The target is a YdhG-like domain-containing protein from Corynebacterium flavescens.

Target sequence: MSTVDSYLEKFPEAHAARLSELRALIREELPKAQEEIKWSSPAYSTETILVTFAGFKKHFNVYFTPSTMQACAELLAEYKTGKSALSLDYDKPLPRALLTKLLAFRRAEYERDDIGWM

Starting nanobody, numbered sequentially along the chain: QVQLQESGGGLVQPGGSLRLSCAASGFPVYLASLGWFRQAPGKEREFVAASNLMLEKTNYADSVKGRFTISTDNAKNTVYLQMNSLNSGDTAVYYCAARTKGLRISEDPSAYDYWGQGTQVTVSS

Predicted starting complex, target first:
């Protein structure tokens, strides 16, 4: 049985705490999304995946669609990003305002334009 | 469906004021760049004002700066253009526009993917 609870148990205490902050924020901002493990990572879905995240040894990533990343590029200018990934340090405070905006945009792009998960 | 509907146009005397409204549906206004454009007969559509709440940016055409104010009411999902000190050069059809695929505001009409039908503003003595 794979759950986000069991996923978090495999990280050091400080890293799991940071990822738990992210989890709580995602659930707050996407209250209709179902939480599950997909491809070994926490995923949040309605009719489509809206957001996923993955913890790594020294950093964690929050994954959005390429369209969300592209549309919000000005908000992401000071952050490390890929085509669909926002990379964040465990040691820095969670950027809650940024993440709230990205989650709202991703949710709206699906609801408005039916943009699914890549 | 994204839809924009302008209202509040009309006939006004020089020096007067009007407030235009643009009711939006199908998207939250705070997630888009919102613009006002205008077109006088025989002229090209020109930029008036634009804003994006996420970027905390607002811009105005030089000809309206200090006289016009763009604002939003998120609860009503509506954007406004307060127009003060109107003169005959402000006579035009005013259009509300939204850019939903990116947050950067633009003075270029081609950057906006949704448009209202327009509302007439006529300034006459």
């Amino acid at each position: 049985m794979s759950t986000v609870d069991s996923y978090l148990e495999k990280f050091p205490e400080a890293h799991a705490a940071r990822l738990s902050e992210l989890r709580a924020l995602i659930r707050e901002e996407l209250p209709k999304a179902q939480e599950e493990i997909k491809w070994s990572s926490p995923a949040y879905s309605t009719e489509t995946i809206l957001v996923t995240f993955a913890g790594f040894k020294k950093h964690f990533n929050v994954y959005f669609t390429p369209s969300t990343m592209q549309a919000c590029a000005e908000l992401l200018a000071e952050y490390k990003t890929g085509k669909s990934a926002l990379s964040l340090d465990y040691d820095k405070p969670l950027p809650r305002a940024l993440l709230t905006k990205l989650l709202a945009f991703r949710r709206a792009e699906y609801e408005r334009d039916d943009i699914g998960w890549m | 469906q994204v839809q924009l509907q302008e209202s509040g146009g009309g006939l006004v005397q020089p020096g007067g004021s009007l407030r235009l409204s643009c009711a939006a549906s199908g998207f939250p206004v705070y997630l888009a760049s919102l613009g006002w454009f205008r077109q006088a007969p025989g002229k090209e559509r020109e930029f008036v004002a634009a804003s994006n709440l996420m970027l905390e940016k607002t811009n105005y055409a030089d000809s309206v700066k200090g006289r016009f104010t763009i604002s939003t009411d998120n609860a009503k999902n509506t954007v406004y253009l307060q127009m003060n000190s109107l003169n005959s050069g402000d006579t035009a059809v005013y259009y509300c526009a939204a850019r939903t695929k990116g947050l950067r505001i633009s003075e270029d009409p081609s950057a906006y993917d949704y448009w209202g039908q327009g509302t007439q503003v006529t300034v006459s003595s």

All structures and binding effects described here are inferred by computation, not observed in experiments.

Round 1 tests P28A in CDR1, which renders the binder neither more nor less potent in the predictions. Neither proline nor alanine makes a lasting contact with the target from this position. Elsewhere, the binder's Val2 stops packing against target Arg112, and its Lys101 loses both a salt bridge to target Asp113 and an unfavorable approach to Arg112. The starting design remains the parent, the best design so far and the base for the next round.

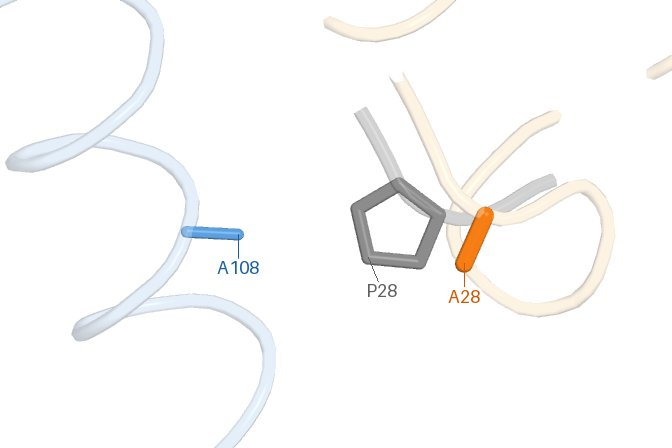
P28A near target Ala108, with the old side chain in gray, the new one in orange and target residues in blue. Throughout, dashed lines are the polar contacts of just the one model drawn; the text counts only contacts that most of the models share.

Round 2 combines L31I in CDR1 with K101G, L103Y and R104S in CDR3. Introduced into this binder, the set is a large predicted setback for binding. In the parent, Leu31 rests against target Ala104, while Lys101 and Arg104 form salt bridges with target Asp113 and Glu74. Binder Leu103 makes a backbone-to-backbone hydrogen bond with target Ala71 and nestles against Cys72, Leu75 and Phe105. The variant cannot be placed reliably on the target. Removing two positive charges while enlarging a closely packed side chain could explain this, but no single substitution can be blamed, and all are dropped.

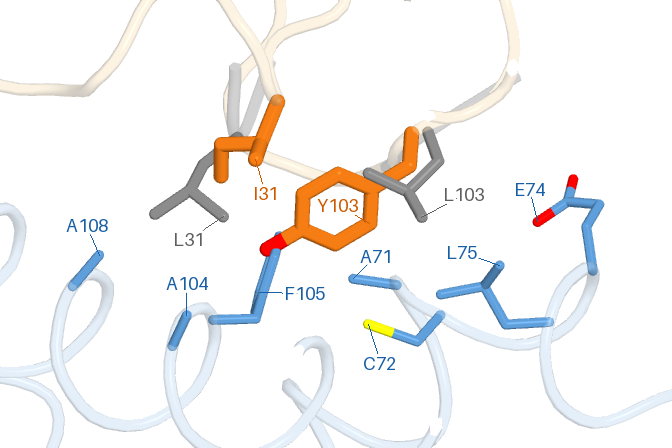
L103Y and L31I, laid onto the parent's pose, with target Ala71, Cys72, Glu74, Leu75, Ala104, Phe105 and Ala108.

In round 3, if R104I is applied alone, binding is expected to go down sharply. The binder's Arg104 both lies against target Glu74 and pairs with its charge. Isoleucine is shorter and offers a carboxylate neither charge nor hydrogen bonds, which may be why the variant has no dependable binding pose. Arg104 stays.

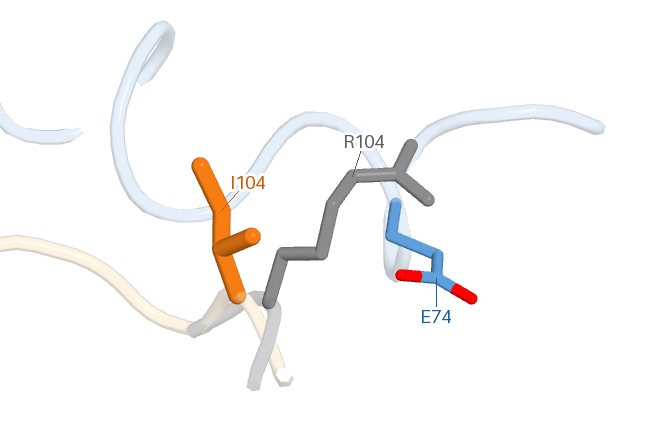
R104I beside target Glu74.

In round 4, adding F27G to the binder should make binding much weaker. Phe27 in CDR1 packs against target Arg112, and an aromatic ring is a good partner for arginine's flat, charged end. With glycine, the modelled complex becomes uncertain. The lost ring and a more flexible loop are both plausible causes, and the parent keeps Phe27.

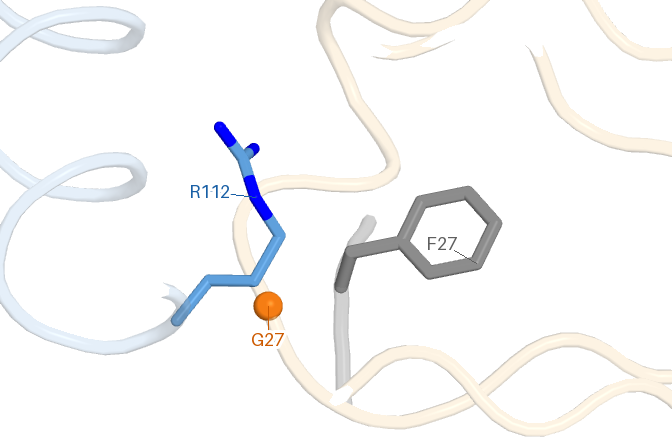
F27G, laid onto the parent's pose, with target Arg112.

Once G102Y is introduced in round 5, the nanobody becomes a tighter binder in the predictions. Gly102 in CDR3 only grazes target Ala71, whereas tyrosine makes light contact with both Gln70 and Ala71. The ring may cover a little more of this helix, and replacing glycine may steady the loop. Binder Lys101 again loses its bridge to target Asp113 and its closeness to Arg112, so that bridge appears dispensable. The G102Y variant becomes the parent.

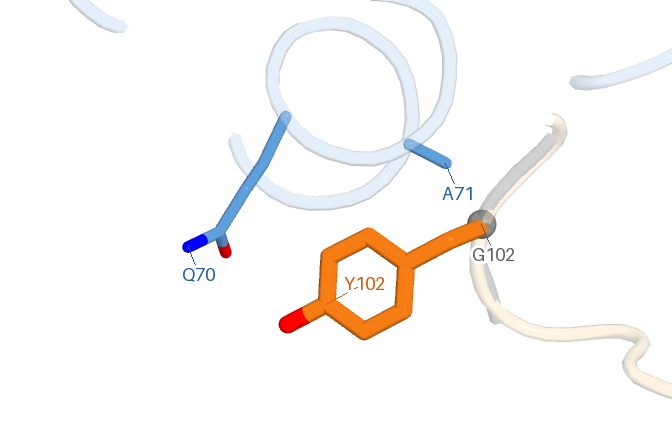
G102Y beside target Gln70 and Ala71.

Round 6 tests P28S, which renders the binder more potent at binding the target, as modelled. Neither the old nor the new residue holds a contact with the target, so the interface does not explain the gain. Serine may suit the shape or solvent exposure of CDR1. Simply removing proline seems insufficient, since alanine made no difference, albeit in an earlier parent. P28S is carried forward.

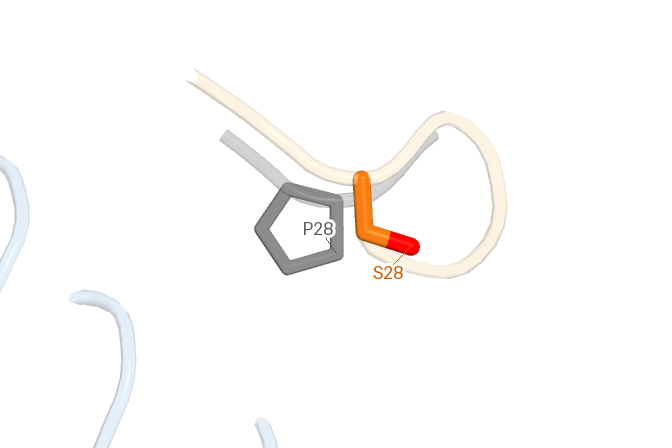
P28S, with no target residue close enough to be drawn.

Introduced in round 7, N52S is predicted to be a neutral change for binding. This CDR2 position has no persistent target contact as either asparagine or serine. Nearby, the binder's Met54 gains packing against target Leu75, but with no clear benefit. The parent is unchanged.

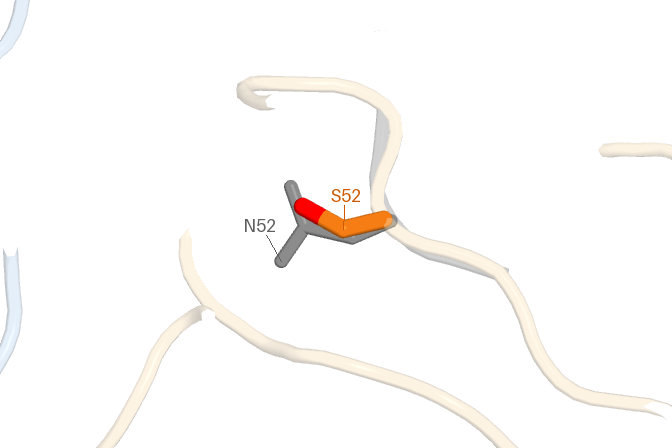
N52S, with no target residue near enough to show.

Round 8 brings together Y30S and S33I in CDR1, N52S in CDR2 and E107T in CDR3. If these are applied to the binder, computed binding goes up. Binder Tyr30 brushes target Lys101 and serine gives up that touch, while the other three positions make no stable contact before or after.

The larger differences lie at unchanged residues. In CDR2, Glu56 gains a salt bridge to target Lys101, and Lys57 gains one to target Glu74. In CDR3, Leu103 stops packing against target Cys72 and Leu75, and Arg104 stops packing against Glu74. This suggests that the binder settles a little differently, relying more on charge pairs from CDR2. No substitution can be credited individually, and N52S alone was neutral. All four enter the new parent.

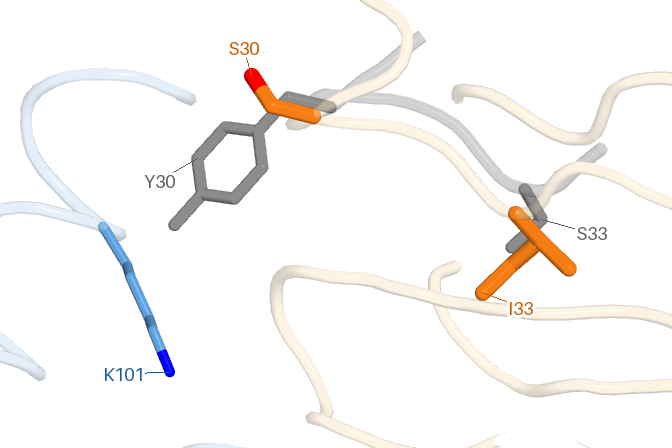
Y30S and S33I, shown with target Lys101.

In round 9, adding T100D to the binder should make binding no different. Thr100 in CDR3 sits in light contact with target Phe105 and Arg112. Aspartate forms a salt bridge with Arg112, but also comes close to the like charge of target Asp113. In addition, binder Lys101 regains its bridge to Asp113, and binder Tyr114 hydrogen-bonds to Arg112. Repulsion and the cost of taking a charge out of water may cancel these gains. Thr100 is retained.

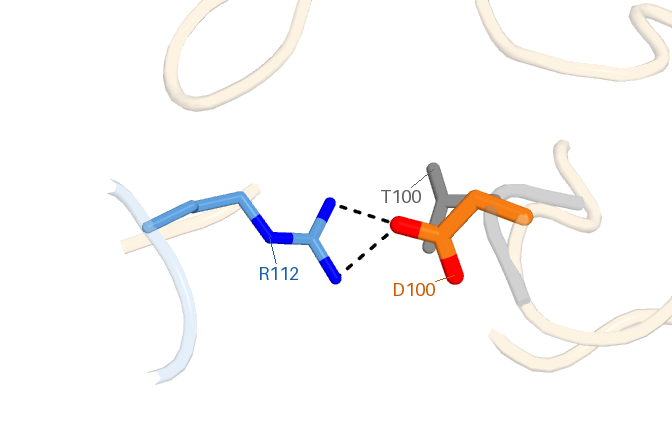
T100D beside target Arg112.

Once Y102N is introduced in round 10, the nanobody is predicted to become a weaker binder. In the current parent, Tyr102 packs against target Ala71, which asparagine only skims. The salt bridge from binder Glu56 to target Lys101 also disappears. Together with the earlier result for glycine, this suggests that a large ring covers this spot better than a small or polar residue. Tyr102 stays.

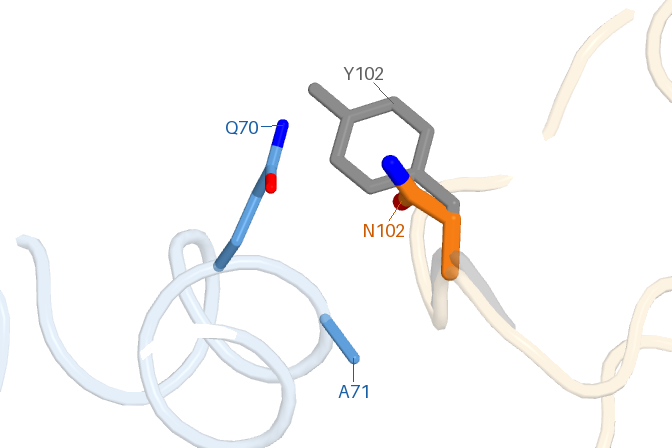
Y102N beside target Gln70 and Ala71.

Round 11 tests K101I in CDR3, which renders the binder far less potent in the predictions. The binder's Lys101 makes only glancing contact with target Ala71, Arg112 and Asp113 in this parent, yet isoleucine leaves the design without a reliable pose. Such faint contacts do not account for so large a loss. A flexible, charged side chain may suit this partly polar patch, or the branched isoleucine may distort the loop. The substitution is discarded.

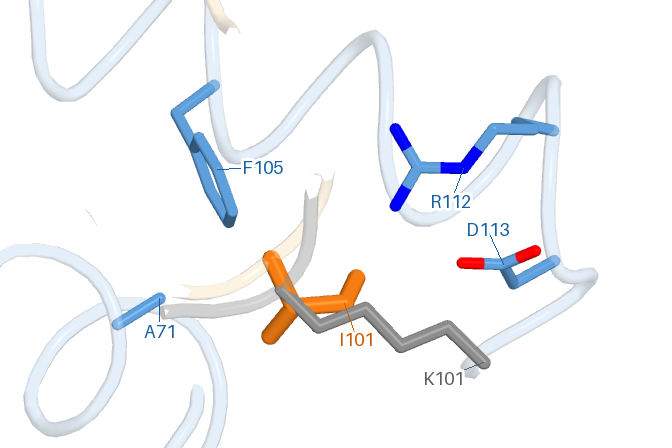
K101I, laid onto the parent's pose, with target Ala71, Phe105, Arg112 and Asp113.

Round 12 combines G26D and F27Y in CDR1 with L53Y and M54I in CDR2. Introduced together, they are a major setback for computed binding. In the parent, Gly26 and Phe27 lie lightly against target Arg112, and Leu53 just reaches target Lys101. Binder Met54 is more engaged, with a backbone hydrogen bond to target Lys101 and packing against both that residue and Phe105. No convincing placement emerges for the variant. Isoleucine may lack methionine's reach, or the other substitutions may reshape their loops, but this round cannot separate the causes. None is kept.

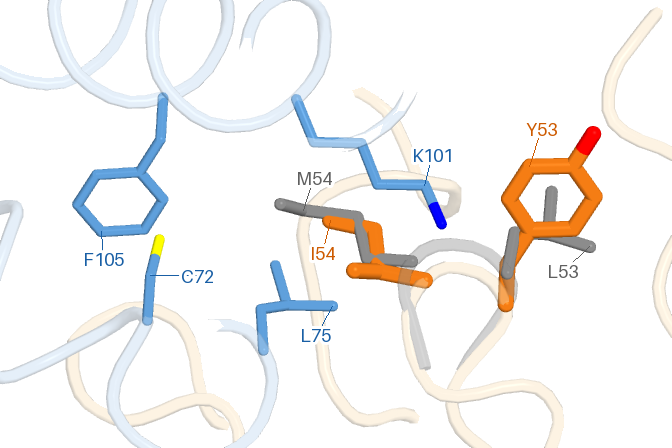
M54I and L53Y with target Cys72, Leu75, Lys101 and Phe105.

In round 13, if L31V is applied to the binder, binding is expected to stay flat. Leu31 in CDR1 packs against target Ala104, and the shorter valine meets Ala104, Phe105 and Ala108. The binder's Val2 and Phe27 also resume packing against target Arg112, and its Lys101 pairs with Asp113 again. This nonpolar patch seems to accept either side chain, and the additional contacts bring no evident advantage. The parent keeps Leu31.

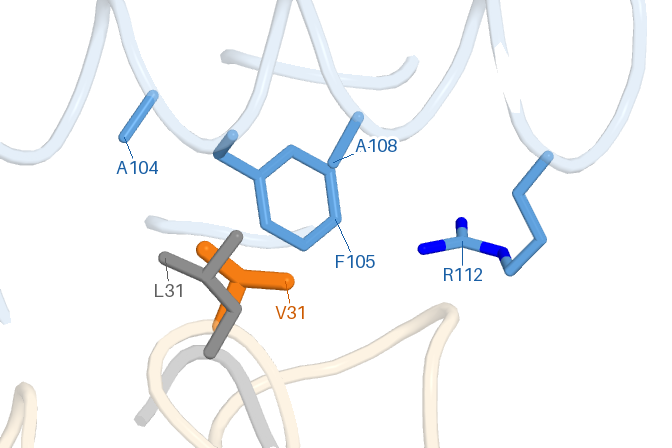
L31V with target Ala104, Phe105, Ala108 and Arg112.

In round 14, adding R99A to the binder should leave binding about the same. Neither arginine nor alanine at this CDR3 position keeps contact with the target, which probably explains why so large a chemical change is tolerated. Arg99 remains in the parent.

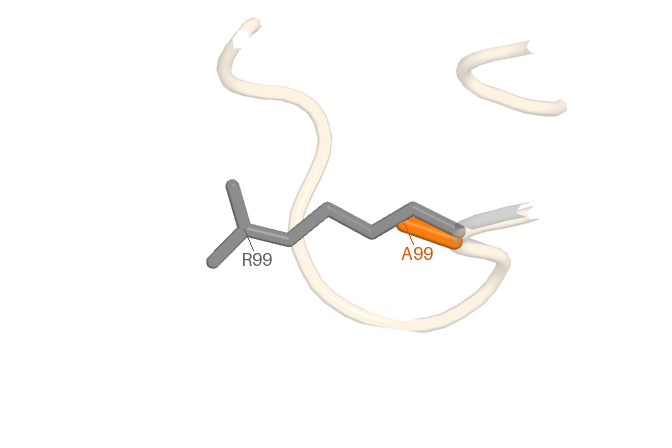
R99A, with no target residue within drawing range.

Once R104H is introduced in round 15, the nanobody becomes a much weaker binder by prediction. Arg104 has only slight contact with target Glu74 in this parent, as does histidine in the variant, but the bridge from binder Glu56 to target Lys101 is lost. The local contacts say little about the size of the drop. Histidine is shorter and mostly uncharged at neutral pH, so this result and R104I both suggest that a long, positive side chain matters near Glu74. Arg104 is kept.

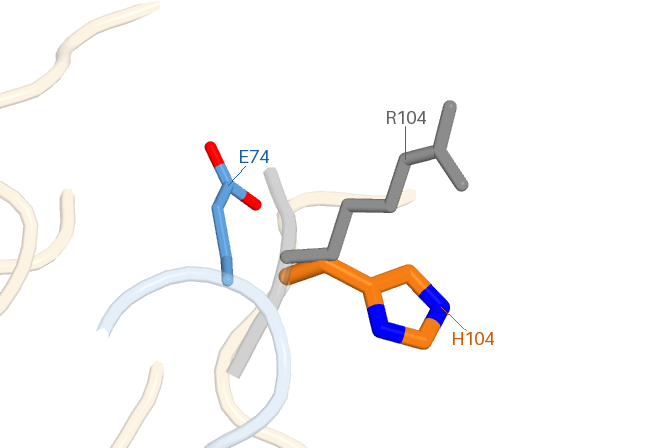
R104H beside target Glu74.

Round 16 tests T100S, which renders the binder less potent in the model. Threonine and serine both lightly touch target Phe105 and Arg112, so the contacts do not distinguish them. Threonine's extra methyl group may fill a little space or restrain CDR3. Aspartate lacks that methyl too, but may have compensated with its salt bridge. Thr100 stays.

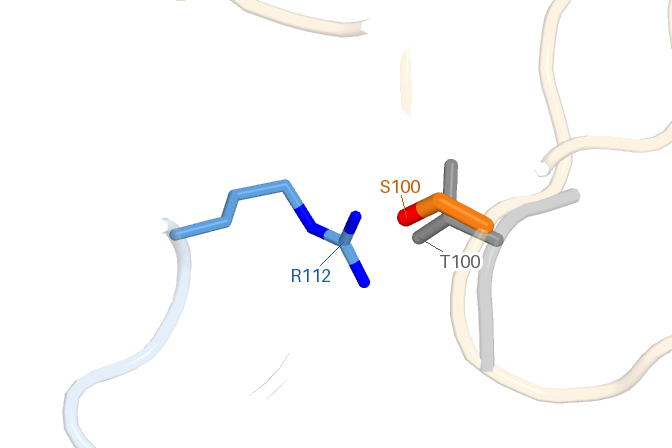
T100S beside target Arg112.

Introduced in round 17, L53E is a predicted improvement for binding. Leucine and glutamate at this CDR2 position both make only marginal contact with target Lys101, and no new salt bridge appears. Glutamate may be attracted to the lysine from a distance, or may suit a solvent-facing site better than leucine. The substitution is accepted.

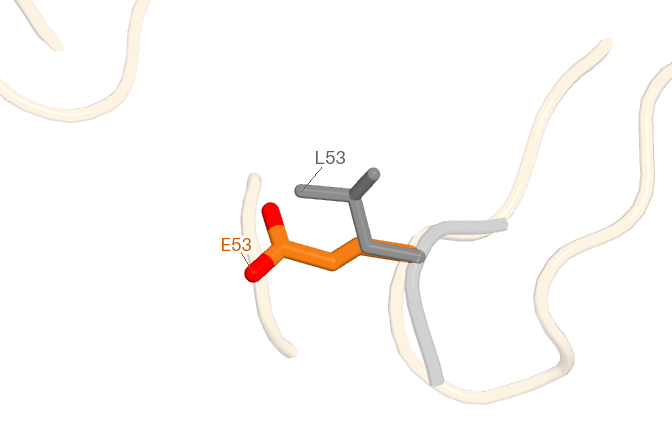
L53E, with no target residue close enough to be drawn.

The best design overall is the round 17 variant, carrying P28S, Y30S, S33I, N52S, L53E, G102Y and E107T. It is predicted to bind far better than the starting nanobody, and its interface is modelled with confidence.

Final sequence: QVQLQESGGGLVQPGGSLRLSCAASGFSVSLAILGWFRQAPGKEREFVAASSEMLEKTNYADSVKGRFTISTDNAKNTVYLQMNSLNSGDTAVYYCAARTKYLRISTDPSAYDYWGQGTQVTVSS

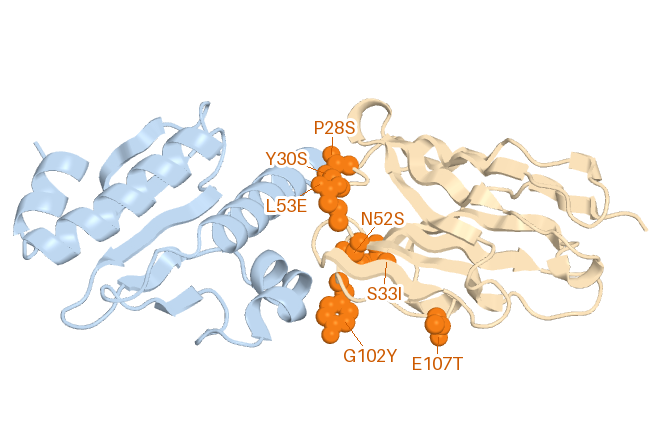
The final complex, with the target in pale blue, the binder in pale orange and the side chains that differ from the start as orange spheres.

On this helical site, the predictions favor nonpolar packing supported by backbone hydrogen bonds and matched charges. The binder's Met54 and Leu103 both pack against target Phe105, and their backbones bond to target Lys101 and Ala71, respectively. Binder Leu55 covers target Glu74 and Leu75, and position 31 takes leucine or valine against target Ala104. The backbone of binder Gly26 bonds to target Arg112. For charge pairing, the favored design presents Glu56 to target Lys101 and Lys57 to target Glu74. Most of these residues were never varied alone, so their roles are inferred from the modelled structure.

The predictions also favor several binder residues whose final contacts look modest: aromatic Phe27 and Tyr102, branched Thr100, and the long, positive Lys101 and Arg104. Ser28 and Glu53 are preferred despite little or no direct contact. The choices to avoid in the binder are glycine at 27, serine at 100, isoleucine at 101, glycine or asparagine at 102, and isoleucine or histidine at 104. Extra contacts around target Arg112 and Asp113 bring no clear predicted gain in themselves, and a binder side chain that hardly touches the target is not necessarily free to change.